User: The target is TonB from an unclassified Arsenophonus: MSKLASDDHVGVNNNQQTNQIASSSIAIDGPRALRIQHPDYPDRARKLGKEGYVNVLYDIDENGRVVNLEVVDSSPRGLFEREVKRAMNRWYYEKIPAKGLKKTFLFKIDGSINLS
The starting binder is a nanobody: QVQLVESGGGSVQAGGSLRLSCAASGRRISVYDMAWFRQAPGKERENVAVISWSGGSTYYAESVKGRFTISRDNAKNTVYLQMNSLKPEDTAVYYCAAQFLPSPNYNNPSGWDYWGQGTQVTVSS

In silico complex, binder last:
């Protein structure tokens, strides 16, 4: 279920409740993701057996595009960030501006990339 | 990596006040929700207070509501816990914690990404 948008906490942010999430809620309306591409697993990371994460902060502009994308933390550094940026630059949201959105990408050896 | 260091603990008589500080380094705390937890001997660690990364929302455990105030100063990269009207049952090690993504259950310690090493607070009768 991790193809997705912002609300799936697949083993991810350490404060897991069994309750999910998500854009699922809730009180404050924000833009919904309309088209999400997952990052590719970097070939070097896959070949070396490396797993990791990337945490990002970003905004959505009036055209539904990701802007002001910042990698605020990652591990290992330098390994996964490019693929995350490449994927997020192709994301598309409802045309409702929003600031301060966060996402965690988990890169696991089984080839899956988990969004939370 | 975020490193968190608590200070300000100590001994105080019941009814007194203490102010705890949590200095952060490595990353700016403006992108993290911040919390205080405490753990008394023989008990599980419990959430005491949370302040959102935007500063717009706070949460307090019922046992401390009205007596404790969490605040943050992003310019100093520091979070505070003002503890007033202290009671002997407030005796515990107090921990500062940070999370990047919001937690659905603040009281679950596994949802918090970074932790300090703690500072002791002792309240005597």
């Amino acid at each position: 279920m991790s193809k997705l948008a912002s609300d799936d906490h697949v083993g991810v942010n350490n404060n897991q409740q069994t309750n999910q999430i998500a854009s699922s809620s809730i009180a404050i309306d924000g833009p919904r993701a309309l088209r999400i591409q997952h990052p590719d697993y970097p070939d070097r990371a896959r070949k070396l057996g490396k797993e990791g994460y990337v945490n990002v902060l970003y905004d959505i502009d009036e055209n539904g595009r990701v802007v002001n994308l910042e990698v605020v933390d990652s591990s290992p550094r330098g390994l996964f960030e490019r693929e995350v940026k490449r994927a997020m630059n192709r994301w598309y949201y409802e045309k409702i501006p929003a600031k301060g959105l966060k996402k965690t990408f988990l890169f696991k050896i089984d080839g899956s990339i988990n969004l939370s | 990596q975020v490193q968190l260091v608590e200070s300000g603990g100590g001994s105080v008589q019941a009814g007194g006040s203490l102010r705890l500080s949590c200095a952060a380094s490595g990353r700016r705390i403006s992108v993290y929700d911040m919390a205080w937890f405490r753990q008394a001997p023989g008990k599980e660690r419990e959430n005491v207070a949370v302040i959102s990364w935007s500063g717009g929302s706070t949460y307090y455990a019922e046992s401390v509501k009205g007596r404790f105030t969490i605040s943050r100063d992003n310019a100093k990269n520091t979070v505070y816990l003002q503890m007033n009207s202290l009671k002997p049952e407030d005796t515990a090690v107090y921990y500062c914690a940070a999370q990047f993504l919001p937690s659905p259950n603040y009281n679950n310690p596994s949802g918090w990404d970074y932790w300090g090493q703690g500072t002791q607070v002792t309240v005597s009768s």
Where do they meet?

Expert: Mainly on the target strands carrying N55, V72, D73 and K102, reached by the nanobody's binding loops (CDRs). Numbering is sequential along each chain, not by an antibody scheme. All structures and binding effects here are computed, not measured.

User: In CDR1, R27 hydrogen-bonds to target V72's backbone and salt-bridges target D73. In CDR3, L101 rests against target K102, T104 and S116. Which binds more tightly, R27T/L101Q or the start?

Expert: R27T/L101Q, by prediction, so it becomes the parent for further mutations. T27 keeps the backbone bond, Q101 hydrogen-bonds to target T104, and the shifted binder gains packing against target V72 and L57. Neither mutation can be credited alone.

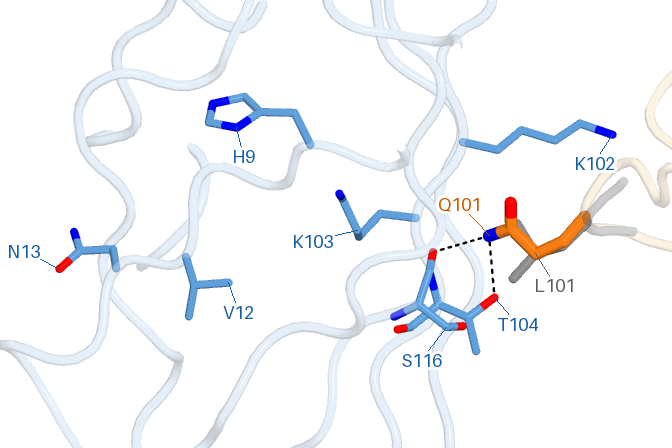
L101Q, old side chain gray and new orange, with target residues including K102, T104 and S116 in blue. Only one of the repeated predictions is pictured each time, with dashes for its possible hydrogen bonds; the text goes by what most predictions agree on, which may be fewer bonds.

User: CDR3's Y114 hydrogen-bonds to target Y53 and D73. Is binding preserved in Y114F?

Expert: Preserved and improved in the predictions, making this the parent. F114 lies against target Y53, while binder T27 and Y32 gain bonds to target D73 and N55, respectively. This spot seems to prefer aromatic packing to a hydroxyl.

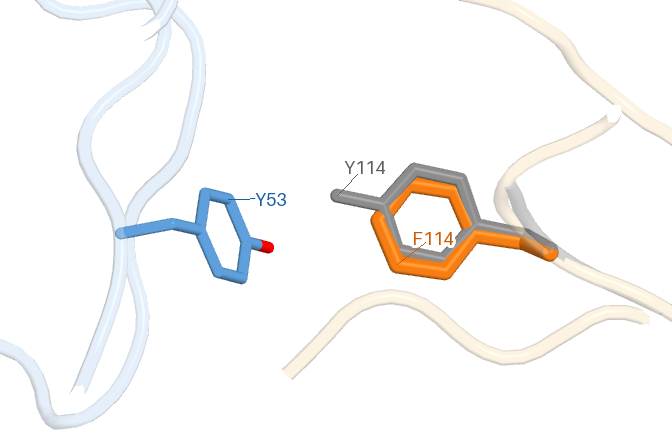
Y114F beside target Y53.

User: CDR1's Y32 hydrogen-bonds to target N55 and D73. CDR3's F100 nestles among target N55, V56, V72 and K102, its backbone bonding to the last. Is Y32W/F100D an improvement or a regression?

Expert: A large predicted regression, with no reliable placement of the binder. Burying a charge where the ring sat is a plausible cause, though Y32W may contribute.

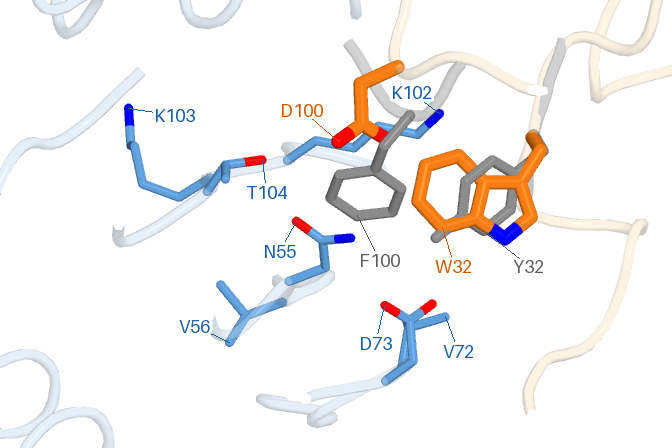
Y32W/F100D overlaid on the parent's pose, near target N55, V72, D73 and K102.

User: CDR3's P104 has no stable contact, and F114 touches target Y53. Tell me whether P104T/F114I affects binding.

Expert: It seems to: predicted binding weakens. The new threonine reaches target Q20, but I114 loses target Y53. The missing ring may outweigh the added contact.

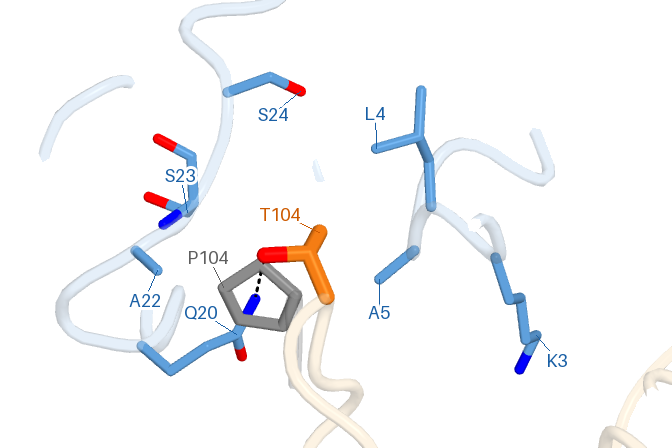
P104T near target Q20 and A22.

User: Does F100M, replacing the ring between target N55 and K102, sacrifice binding strength?

Expert: Yes, predicted strength falls sharply, and no convincing complex emerges. Flexible methionine is hydrophobic but probably cannot reproduce the ring's flat packing surface.

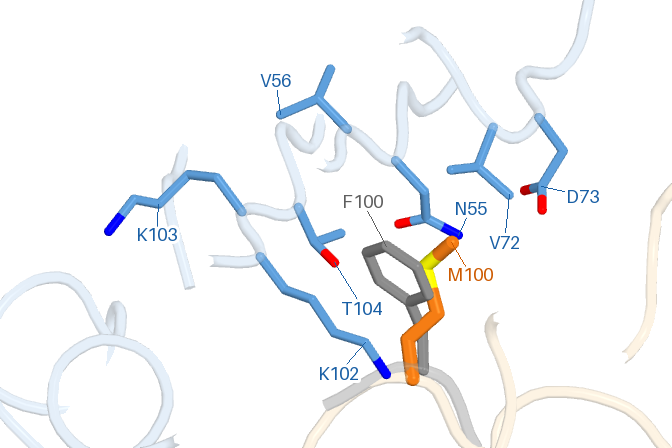
F100M overlaid on the parent's pose, near target N55, V72 and K102.

User: How does F114R look, exchanging the ring on target Y53 for a positive charge?

Expert: Poor; modelled binding deteriorates. R114 hydrogen-bonds to target Y53 and salt-bridges target D73, but the binder shifts and Y32 loses its bond to target N55. Polar bonds, which compete with water, apparently cannot replace the packing.

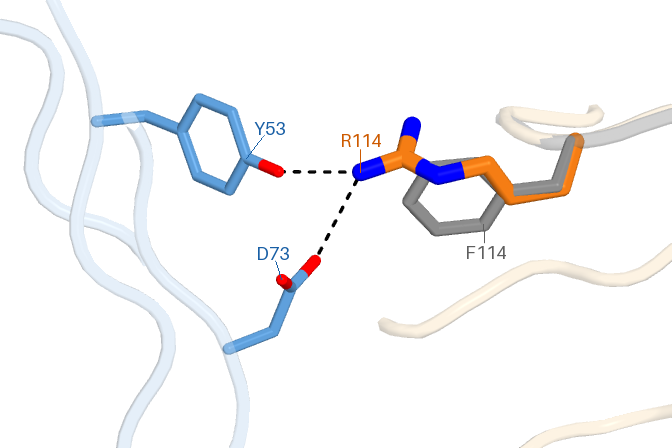
F114R with target Y53 and D73.

User: CDR3's P102 only grazes target K102. Which binds more tightly, P102H or the parent?

Expert: Neither; the predictions look equivalent, so the parent stays. H102 finds no lasting partner, and binder Q101 and F114 lose contacts. Why that costs nothing is unclear.

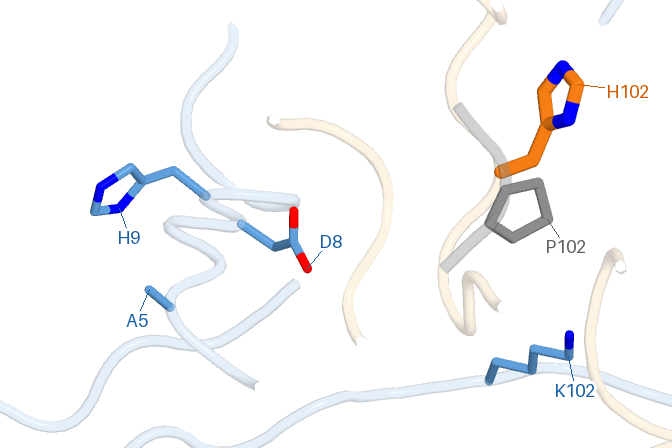
P102H near target D8, H9 and K102.

User: Q101 touches target K102 and hydrogen-bonds to target T104 and S116, while F100 and F114 pack as before. Is binding preserved in F100L/Q101L/F114I?

Expert: No, it is predicted to drop steeply, leaving no dependable pose. Removing two rings probably hurts, but this design cannot separate the three mutations.

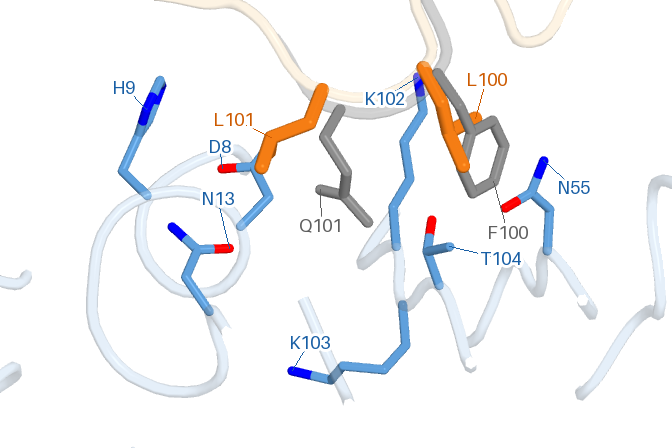
F100L and Q101L overlaid on the parent's pose, near target N55, K102 and T104.

User: CDR2's S54 has no consistent target contact. Is S54V an improvement or a regression?

Expert: A predicted improvement, and the new parent. V54 makes no consistent contact either, and Q101 loses target S116 as the pose shifts, so the contacts don't explain the gain.

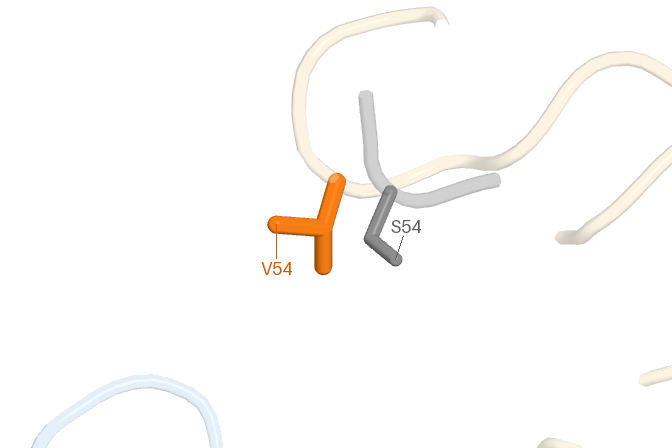
S54V, with no target residue close enough to draw.

User: CDR2's W53 covers target L57, G100 and K102, and binder F100 also meets that lysine. Tell me whether W53S/F100W affects binding.

Expert: It seems to: computed binding weakens greatly. W100 keeps the phenylalanine's contacts and adds a hydrogen bond to target T104, but S53 merely brushes target K102. Lost CDR2 packing is a likely cause, though the bulkier W100 may share responsibility.

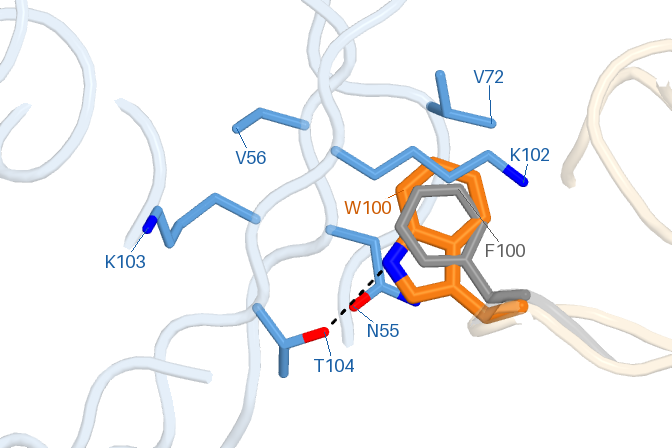
F100W among target N55, V72, K102 and T104.

User: In CDR1, G26 skims target D73 and I29 has no stable contact; nor has CDR3's G111. Does G26V/I29V/G111D sacrifice strength?

Expert: No, predicted strength improves, and this becomes the parent. Neither valine settles against the target, but D111's backbone bonds to target K3 and Q101 gains target D8. Engaging the target's N-terminal stretch may offset the bonds that binder T27 and Y32 lose, but no single mutation is isolated.

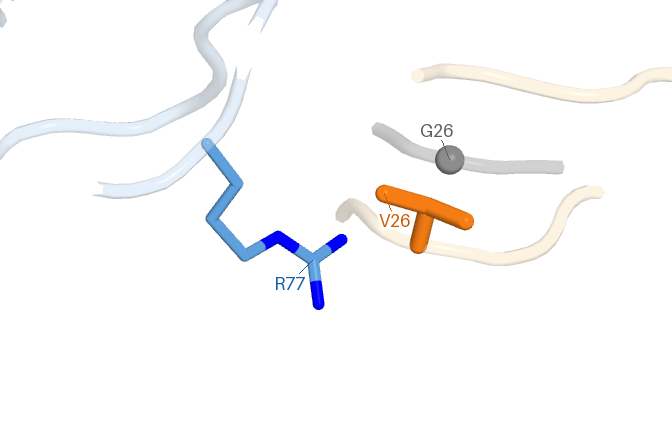
G26V near target R77.

User: How does W53D look, replacing the ring over target L57, G100 and K102?

Expert: Poor; binding is expected to deteriorate. D53 salt-bridges target K102 but gives up the packing, suggesting that broad coverage matters more here than pairing charges.

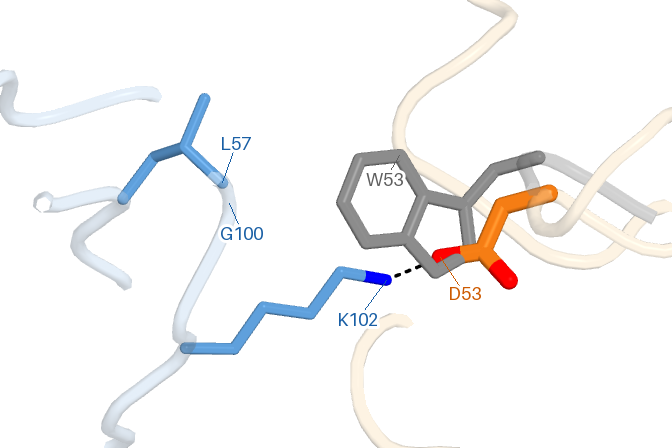
W53D with target L57, G100 and K102.

User: F114Y restores the hydroxyl to the ring against target Y53. Does it or the parent bind more tightly?

Expert: The parent, by a wide predicted margin. Y114 again bonds to target Y53 and D73, but binder Y32 and framework V2 lose target D73, and Q101 loses its bond to target D8. The hydroxyl seems to favor a pose that costs contacts elsewhere.

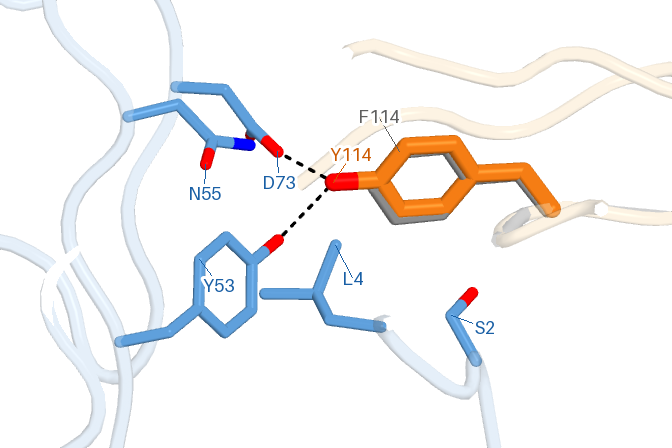
F114Y with target Y53, N55 and D73.

User: F100G removes the side chain lying against target N55, V56, V72 and K102. Is binding preserved?

Expert: No, predicted binding is greatly reduced, with no trustworthy pose. Glycine presumably leaves a gap and loosens the loop.

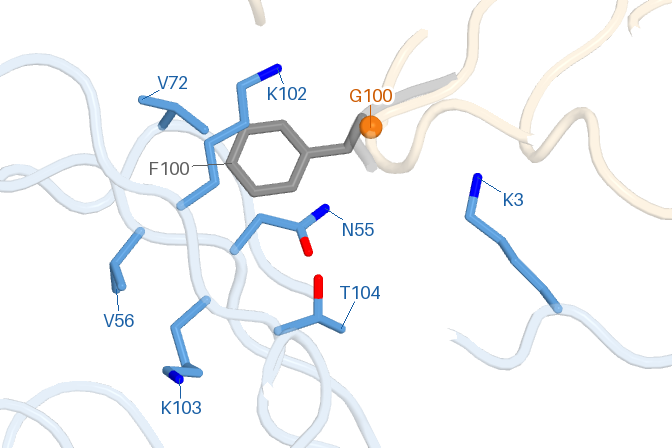
F100G overlaid on the parent's pose, near target N55, V56, V72 and K102.

User: V26 lacks a steady partner, Y32 bonds to target D73, and F100 still sits between target N55 and K102. Is V26L/Y32K/F100Y an improvement or a regression?

Expert: A severe regression in the predictions, with the binder's placement uncertain. Y100's hydroxyl may not fit, or K32 may fail to replace the tyrosine; the effects are entangled.

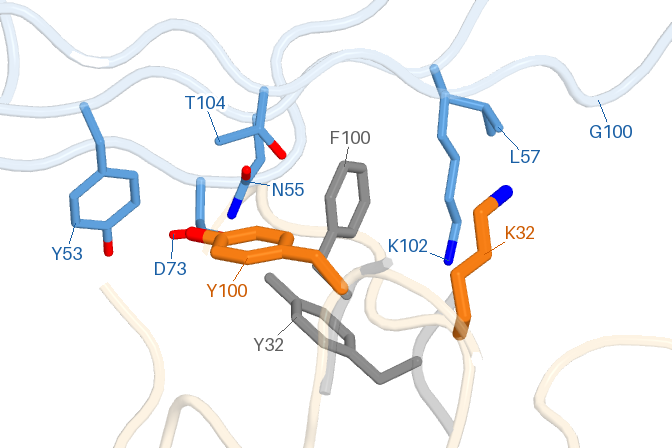
Y32K and F100Y overlaid on the parent's pose, near target N55, D73 and K102.

User: Tell me whether F100L alone, at that same patch by target N55 and K102, affects binding.

Expert: It seems to: predicted binding is far weaker, and no clear pose forms. As with methionine, hydrophobicity without the ring appears insufficient.

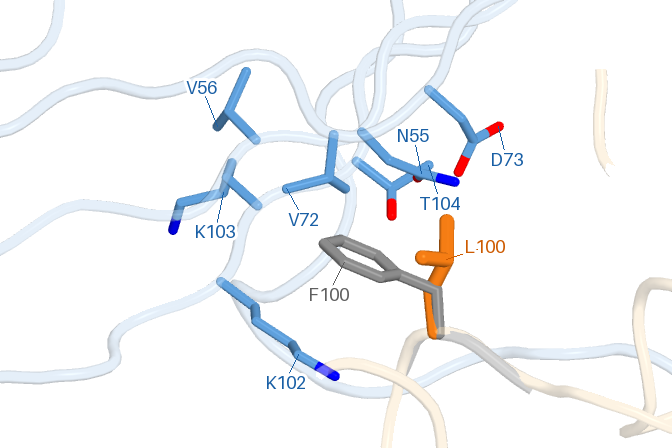
F100L overlaid on the parent's pose, near target N55, V72 and K102.

User: Q101 now hydrogen-bonds to target K3, D8 and T104 and leans on target H9. Does Q101T sacrifice strength?

Expert: Yes, a great deal, by prediction. T101 makes only glancing contact with target T104 and S116. Though polar, it is probably too short to span the strand and the N-terminal stretch.

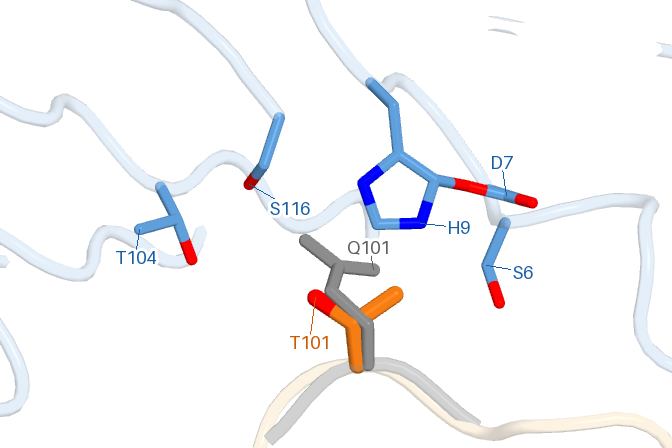
Q101T near target H9, T104 and S116.

User: Which design is best overall?

Expert: The one carrying G26V/R27T/I29V/S54V/L101Q/G111D/Y114F, predicted to bind far better than the start, with a confidently modelled interface: QVQLVESGGGSVQAGGSLRLSCAASVTRVSVYDMAWFRQAPGKERENVAVISWVGGSTYYAESVKGRFTISRDNAKNTVYLQMNSLKPEDTAVYYCAAQFQPSPNYNNPSDWDFWGQGTQVTVSS

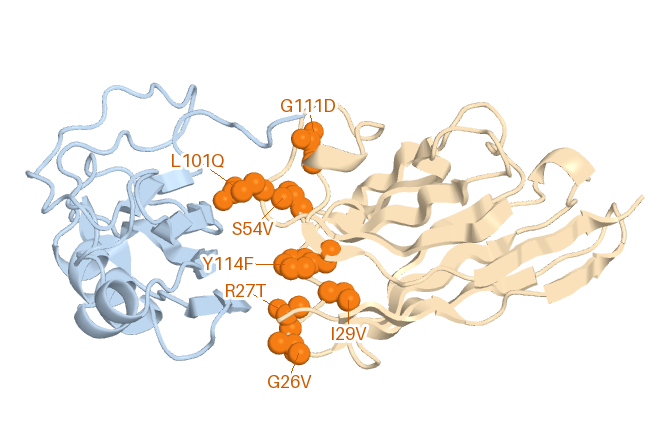
The final complex, target pale blue and binder pale orange, with side chains that differ from the start as orange spheres.

User: What does this target want from a binder?

Expert: The predictions favor three aromatic side chains on the binder: F100 against target N55, V56, V72 and K102; W53 over target L57, G100 and K102; and F114 against target Y53. They also favor a long polar side chain, Q101, linking target T104 to the N-terminal stretch.

Around these, binder R28 and D113 salt-bridge target E70 and K3, respectively, Y32 bonds to target D73, and the backbones of V31 and D111 bond to target K102 and K3, though none of these contributions is isolated. Valine is favored over serine at binder position 54, for no evident reason.

On the binder, the predictions argue against removing the ring at 100 or 53, shortening Q101 to threonine, and putting a hydroxyl or positive charge at 114. At 53 and 114, a new salt bridge is not expected to repay lost aromatic packing.